A histidine in a surface loop, with glycines on either side of it along the chain, is the landmark of this site on shikimate dehydrogenase (NADP(+)) from Hyphomicrobiales. The binder facing it is a nanobody (VHH).

Target sequence: MTDPNTLYGLIGHPVGHVRSPAIFNAHLEANELPGRMVVFDYKPEALAVALDAFRQMQNLKGLFVTMPHKQTIASLLDGLTDMAAVAGAVNVVRRTSDGQLIGGQLDGPGFVTAMIAGGNHPGGKRSFIAGAGGVSAGICSALADSNVRSIMISNRSLERGRDLRNRLQKAFPATEFAVTDAQPDETIDILINATSVGINPGDPLPISLDGIRQGIFVGDVVNLPKGTPFIAKARDLNCKVQSGDAMFRPQIQLALDFFRSA

Starting nanobody: QVQLQESGGGLVQPGGSLRLSCAASGFTIGTNEMSWVRQAPGEGREWVSSILPNPGVTYYDDSVKGRFTIARDNVKNTLYLLMDSLKSDDTAVYYCTTRVRGPNGFNSRQVWGQGTQVTVSS

All the structures and outcomes here come from computation, and none has been measured in an experiment. Residues are numbered sequentially along each chain, not by an antibody scheme.

At the start, the nanobody's Glu33, Trp47, Ser50 and Tyr59 surround that histidine, the target's His121, while CDR3 reaches other parts of the site. Each new design edits the working design, meaning the highest-ranked nanobody so far.

Q: What happens when Glu33, in CDR1, is edited to Asp?

A: The design ranks far lower. Glu33 hydrogen-bonds to the target's His121, whereas the Asp version has no reliable predicted placement. Asp keeps the charge but is one carbon shorter, so reach probably matters.

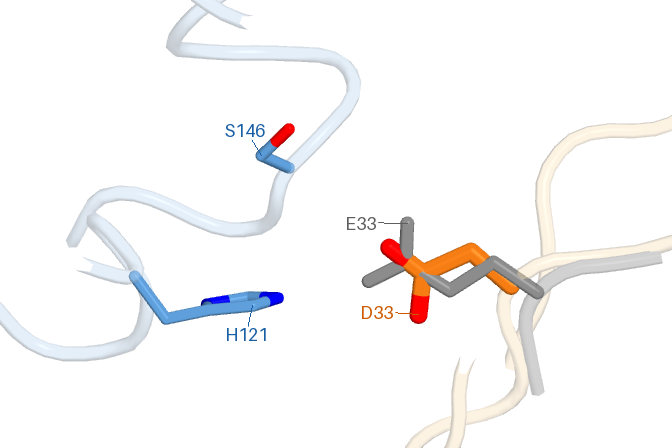
Glu33 to Asp near the target's His121 and Ser146, with the old side chain gray, the new one orange and target residues blue. Only one of the repeated predictions is pictured each time, with dashes for its possible hydrogen bonds; some don't hold up in repeat predictions, and the text doesn't count them.

Q: How about Tyr59 to Ile in CDR2, together with Arg99 to Tyr in CDR3?

A: This pair ranks far lower. Tyr59 hydrogen-bonds to the backbone of the target's Ile116 and lies against Ile116, Gly119 and His121. Arg99 forms a salt bridge with the target's Asp145 and rests on Phe172. With the hydroxyl at 59 and the charge at 99 gone, no dependable complex emerges, and either edit could be responsible.

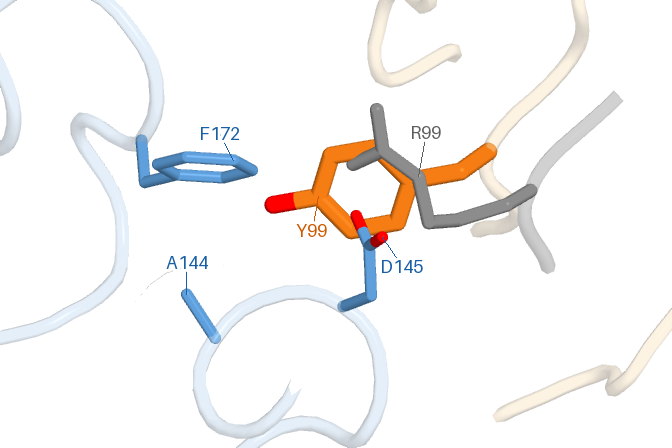
Arg99 to Tyr, with the target's Ala144, Asp145 and Phe172.

Q: What does Asn107 to Tyr do in CDR3?

A: It ranks lower. Asn107 sits against the target's Thr81 and Asp82, hydrogen-bonding to the latter's backbone. Tyr only grazes Asp82, perhaps being too long to sit there. The nanobody's Trp112 newly meets the target's Ala174, which apparently does not compensate.

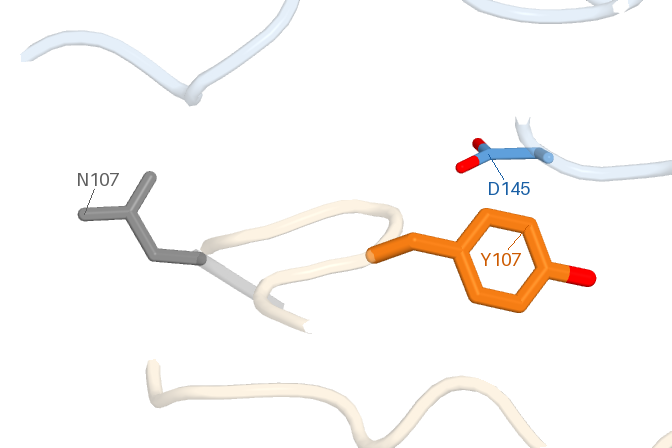
Asn107 to Tyr, with the old binder overlaid on the new pose and the target's Asp145 drawn.

Q: Suppose Glu33 to Leu is combined with Tyr59 to Ala?

A: The result ranks far lower. Neither new side chain can supply the old hydrogen bonds to the target's His121 and Ile116, and Ala has no ring to lay against the loop. The nanobody's placement becomes uncertain.

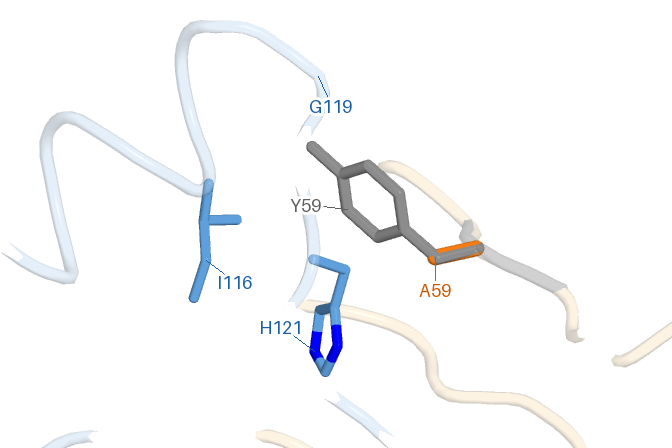
Tyr59 to Ala, overlaid on the earlier pose, with the target's Ile116, Gly119 and His121.

Q: Where does Asn32 to Tyr, in CDR1, leave the design?

A: It ranks about the same. Neither residue keeps a consistent contact with the target, which likely explains why the larger ring is tolerated. The starting nanobody remains the working design.

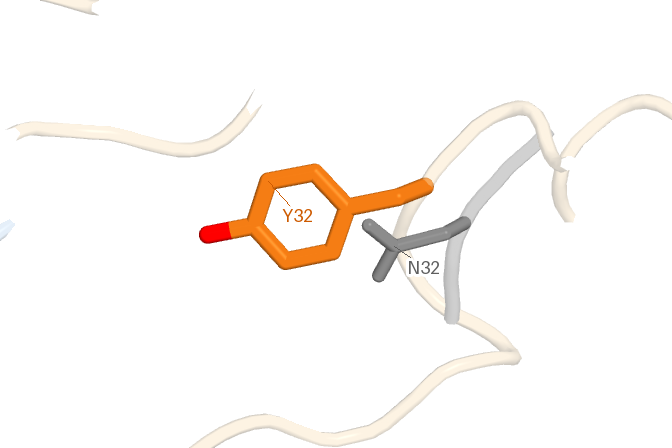
Asn32 to Tyr, with no target residue near enough to draw.

Q: What comes of Leu52 to Met in CDR2?

A: This design ranks higher and becomes the working design. Leu only brushes the target's Ile116, while Met settles against it. A longer, unbranched chain plausibly reaches this hydrophobic neighbor more easily. The nanobody's Glu33 also gains a hydrogen bond to the target's Ser146.

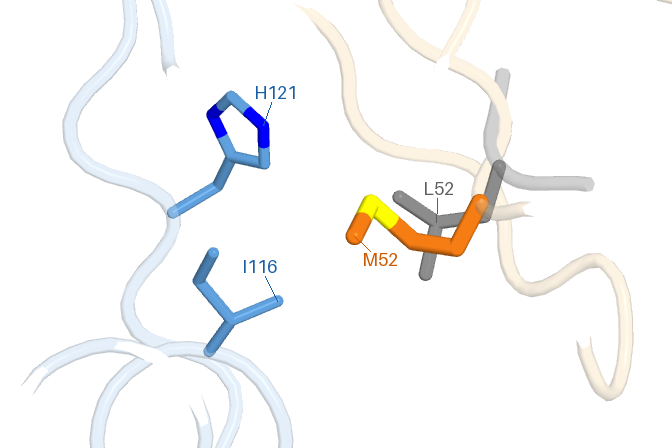
Leu52 to Met beside the target's Ile116 and His121.

Q: With Met52 in place, how does Phe106 to His in CDR3 fare?

A: The ranking hardly moves, and Phe stays. Phe106 leans on the target's Gly79 and Ile102, and His on Thr81 and Ile102, so a more polar ring seems acceptable. Elsewhere, Glu33 loses its bond to the target's Ser146 and Arg99 leaves the target's Phe172, with no evident net cost.

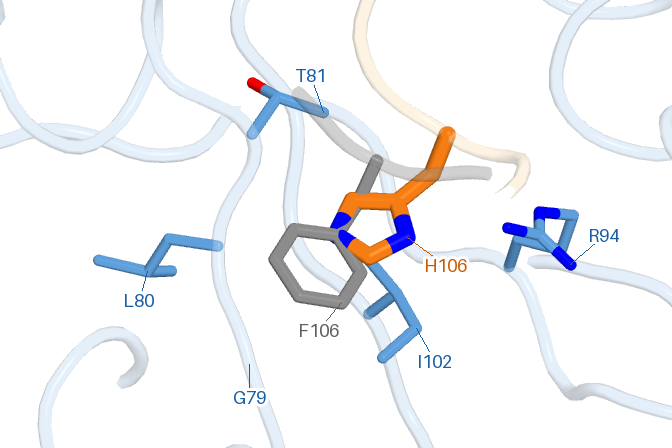
Phe106 to His among the target's Gly79, Leu80, Thr81, Arg94 and Ile102.

Q: And Thr97 to Leu, at the base of CDR3?

A: That ranks lower. Both residues make only glancing contact with the target's Asn147. Glu33 loses its bond to the target's Ser146, but the previous design shows that loss without dropping, so the contacts leave this result unexplained.

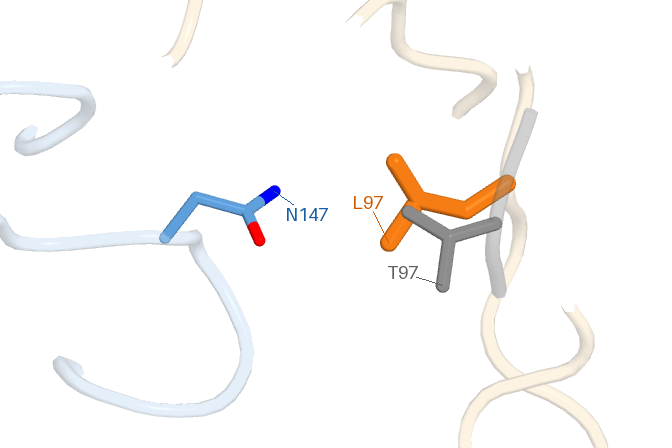
Thr97 to Leu next to the target's Asn147.

Q: What follows from Ser50 to His in CDR2?

A: The design ranks lower. Ser50 fits against the target's His121. His meets the target's Gly123, Gly124 and Asn147 instead, and the nanobody docks differently, suggesting too little room for a ring in the original arrangement.

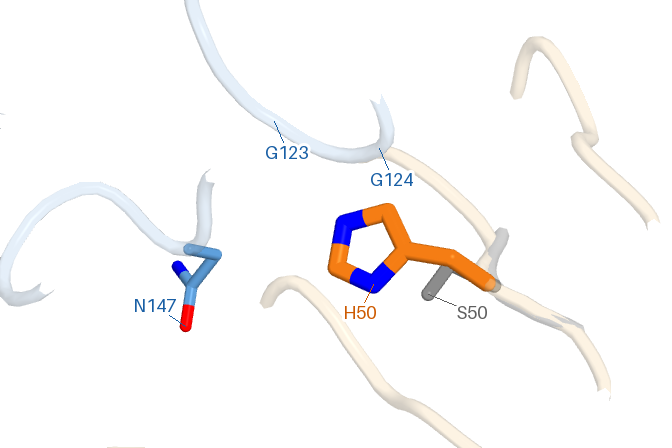
Ser50 to His, with the old binder overlaid on the new pose, near the target's Gly123, Gly124 and Asn147.

Q: How does Tyr59 to Lys do alongside Gly105 to Ala in CDR3?

A: Together they rank far lower. Lys lacks the flat ring that Tyr59 lays on the target's His121 loop. Gly105 hydrogen-bonds through its backbone to the target's Arg94, and Ala might restrict the backbone shape this takes. With no trustworthy model of the complex, both explanations remain guesses.

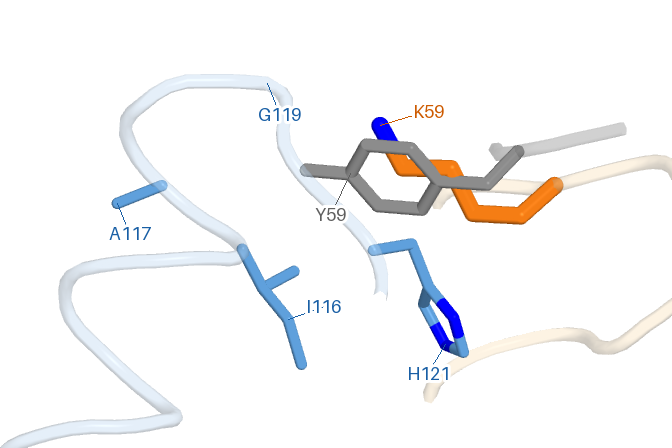
Tyr59 to Lys, with the target's Ile116, Ala117, Gly119 and His121.

Q: What about Asn107 to His?

A: It ranks roughly level with the working design, which keeps Asn. Where Asn bonds to the backbone of the target's Asp82, His also finds a hydrogen bond to that residue and stays against it. Tyr manages neither, so holding Asp82 appears to be what counts.

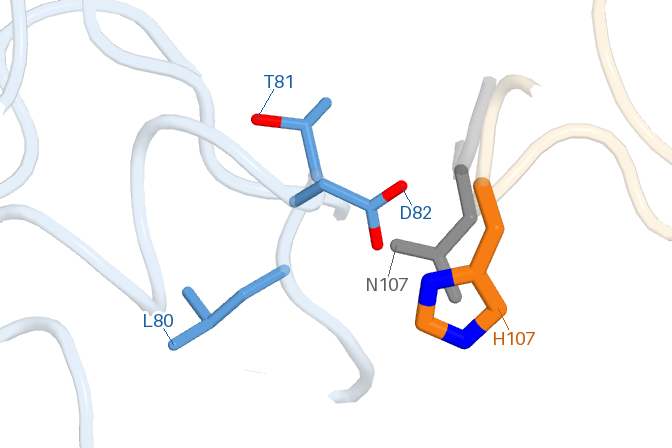
Asn107 to His beside the target's Leu80, Thr81 and Asp82.

Q: How does the design respond to Met52 to His?

A: It ranks far lower. Met lies against the target's Ile116, but with His the nanobody finds no convincing position. A rigid, polar ring is probably a poor partner for that hydrocarbon side chain, compared with Met or Leu.

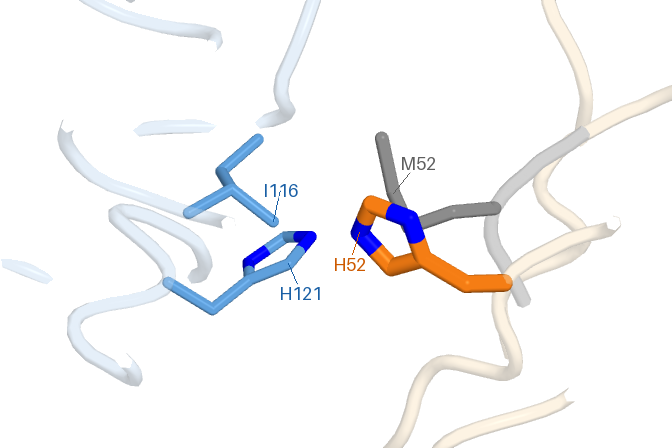
Met52 to His near the target's Ile116 and His121.

Q: What if Glu33 to Thr comes with Tyr59 to Asn?

A: The combination ranks far lower. Glu33 bonds to the target's His121 and Ser146, and Tyr59 to the target's Ile116 backbone. Both replacements can form hydrogen bonds but may be too short to make these ones. The predicted docking is too uncertain to tell.

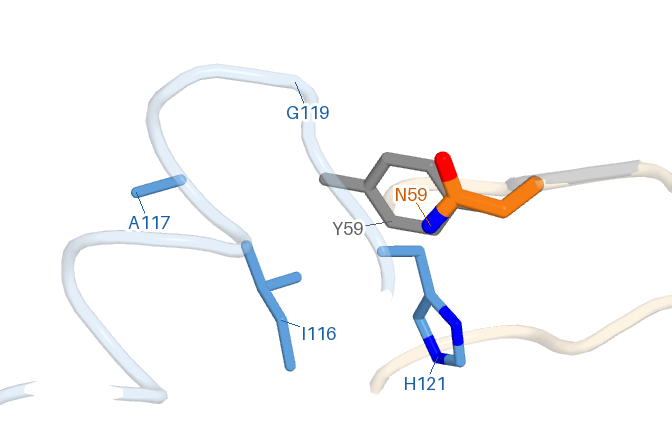
Tyr59 to Asn, overlaid on the earlier pose, with the target's Ile116, Ala117, Gly119 and His121.

Q: Where does Glu33 to His land?

A: It ranks far lower. His still hydrogen-bonds to the target's His121 and sits against both His121 and Ser146, though without the bond to Ser146. So much contact survives that the lost carboxylate is a plausible cause. Taken with the Asp result, this suggests a need for both charge and length.

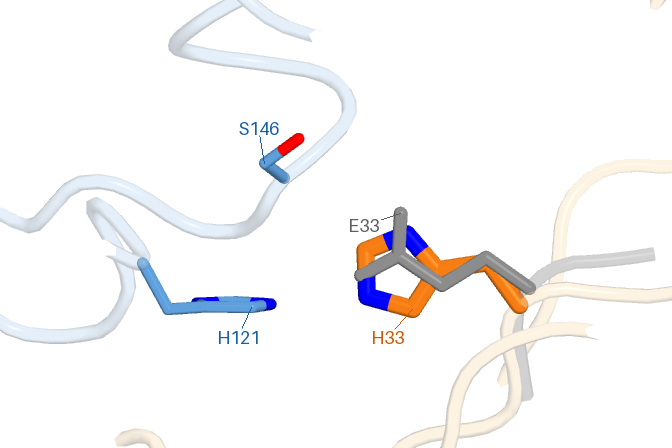
Glu33 to His, with the target's His121 and Ser146.

Q: What do Met52 to Phe and Phe106 to Trp do together?

A: They rank far lower. Phe52 keeps contact with the target's Ile116 and adds His121, while Trp106 keeps the target's Ile102 but leaves Gly79. Glu33 loses its bond to the target's Serine at 146. Either larger side chain could be disturbing the fit, but the contacts do not clearly account for so large a drop.

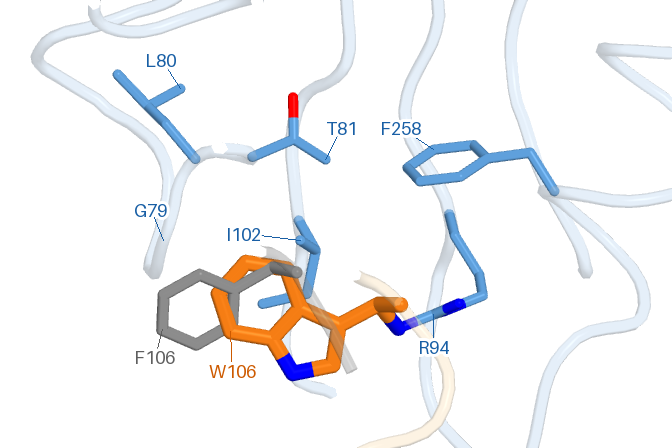
Phe106 to Trp amid the target's Gly79, Leu80, Thr81, Arg94, Ile102 and Phe258.

Q: What do Phe106 to Tyr and Ser108 to Arg, both in CDR3, do together?

A: They rank higher, and both enter the working design. Tyr106 keeps the target's Ile102 and exchanges Gly79 for Leu80 and Thr81, a partly polar stretch that may suit a hydroxyl-bearing ring. Ser108 skims the target's Asp82, while Arg108 has no lasting contact. Tyr offers the more visible explanation, but neither edit is tested alone, so the credit belongs to the pair.

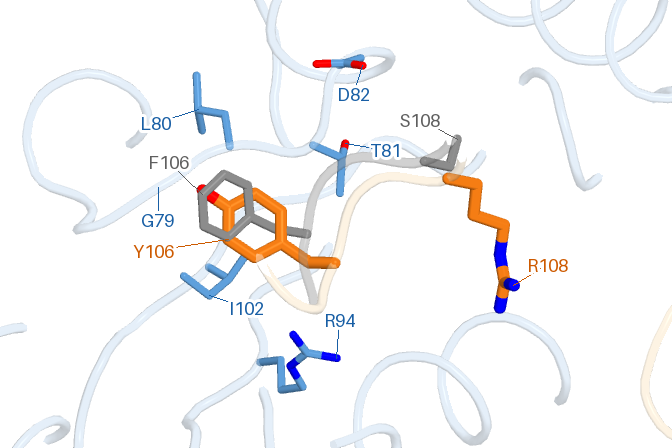
Phe106 to Tyr and Ser108 to Arg, with the target's Gly79, Leu80, Thr81, Asp82, Arg94 and Ile102.

Q: How does Glu33 to Arg fare with Gly105 to Asn?

A: This design ranks far lower. Arg reverses the charge facing the target's His121 and Ser146, and Asn replaces the flexible glycine whose backbone bonds to the target's Arg94. No reliable arrangement is predicted, and the two effects cannot be separated.

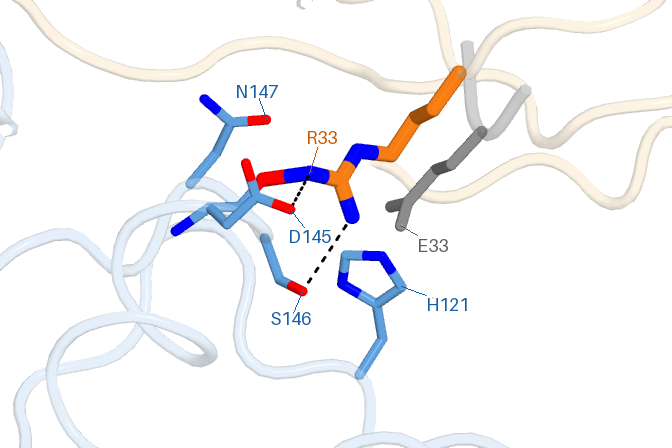
Glu33 to Arg near the target's His121, Asp145, Ser146 and Asn147.

The best design overall carries Leu52 to Met, Phe106 to Tyr and Ser108 to Arg. It ranks far higher than the start, and its interface is predicted with moderate confidence.

Final nanobody: QVQLQESGGGLVQPGGSLRLSCAASGFTIGTNEMSWVRQAPGEGREWVSSIMPNPGVTYYDDSVKGRFTIARDNVKNTLYLLMDSLKSDDTAVYYCTTRVRGPNGYNRRQVWGQGTQVTVSS

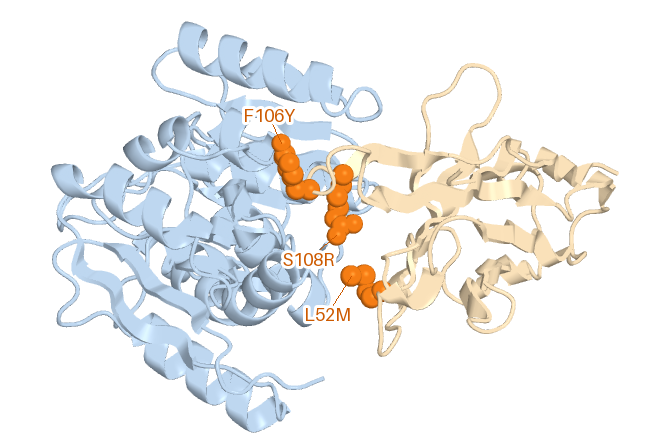
The whole final complex, with the target pale blue, the binder pale orange and side chains that differ from the start as orange spheres.

Around the target's His121, the predictions favor a long acidic Glu at nanobody position 33, a small Ser at 50, and a flexible, hydrophobic Met at 52 to meet the target's Ile116. They also favor keeping Tyr59, with its ring and hydroxyl, although it is only ever replaced alongside another edit. The nanobody's Ser35 bonds to the target's Asn147 and its framework Trp47 covers the histidine's loop, but neither is varied.

In CDR3, the favored design pairs Arg99 with the target's Asp145 and the Gly105 backbone with the target's Arg94, though neither is edited alone. Position 106 suits a single ring against the target's Ile102, best as Tyr accompanied by Arg108, and 107 suits a compact hydrogen-bonding partner for the target's Asp82, either Asn or His. The predictions argue against shortening Glu33 or removing its charge, and against His at 50 or 52, Leu at 97 and Tyr at 107.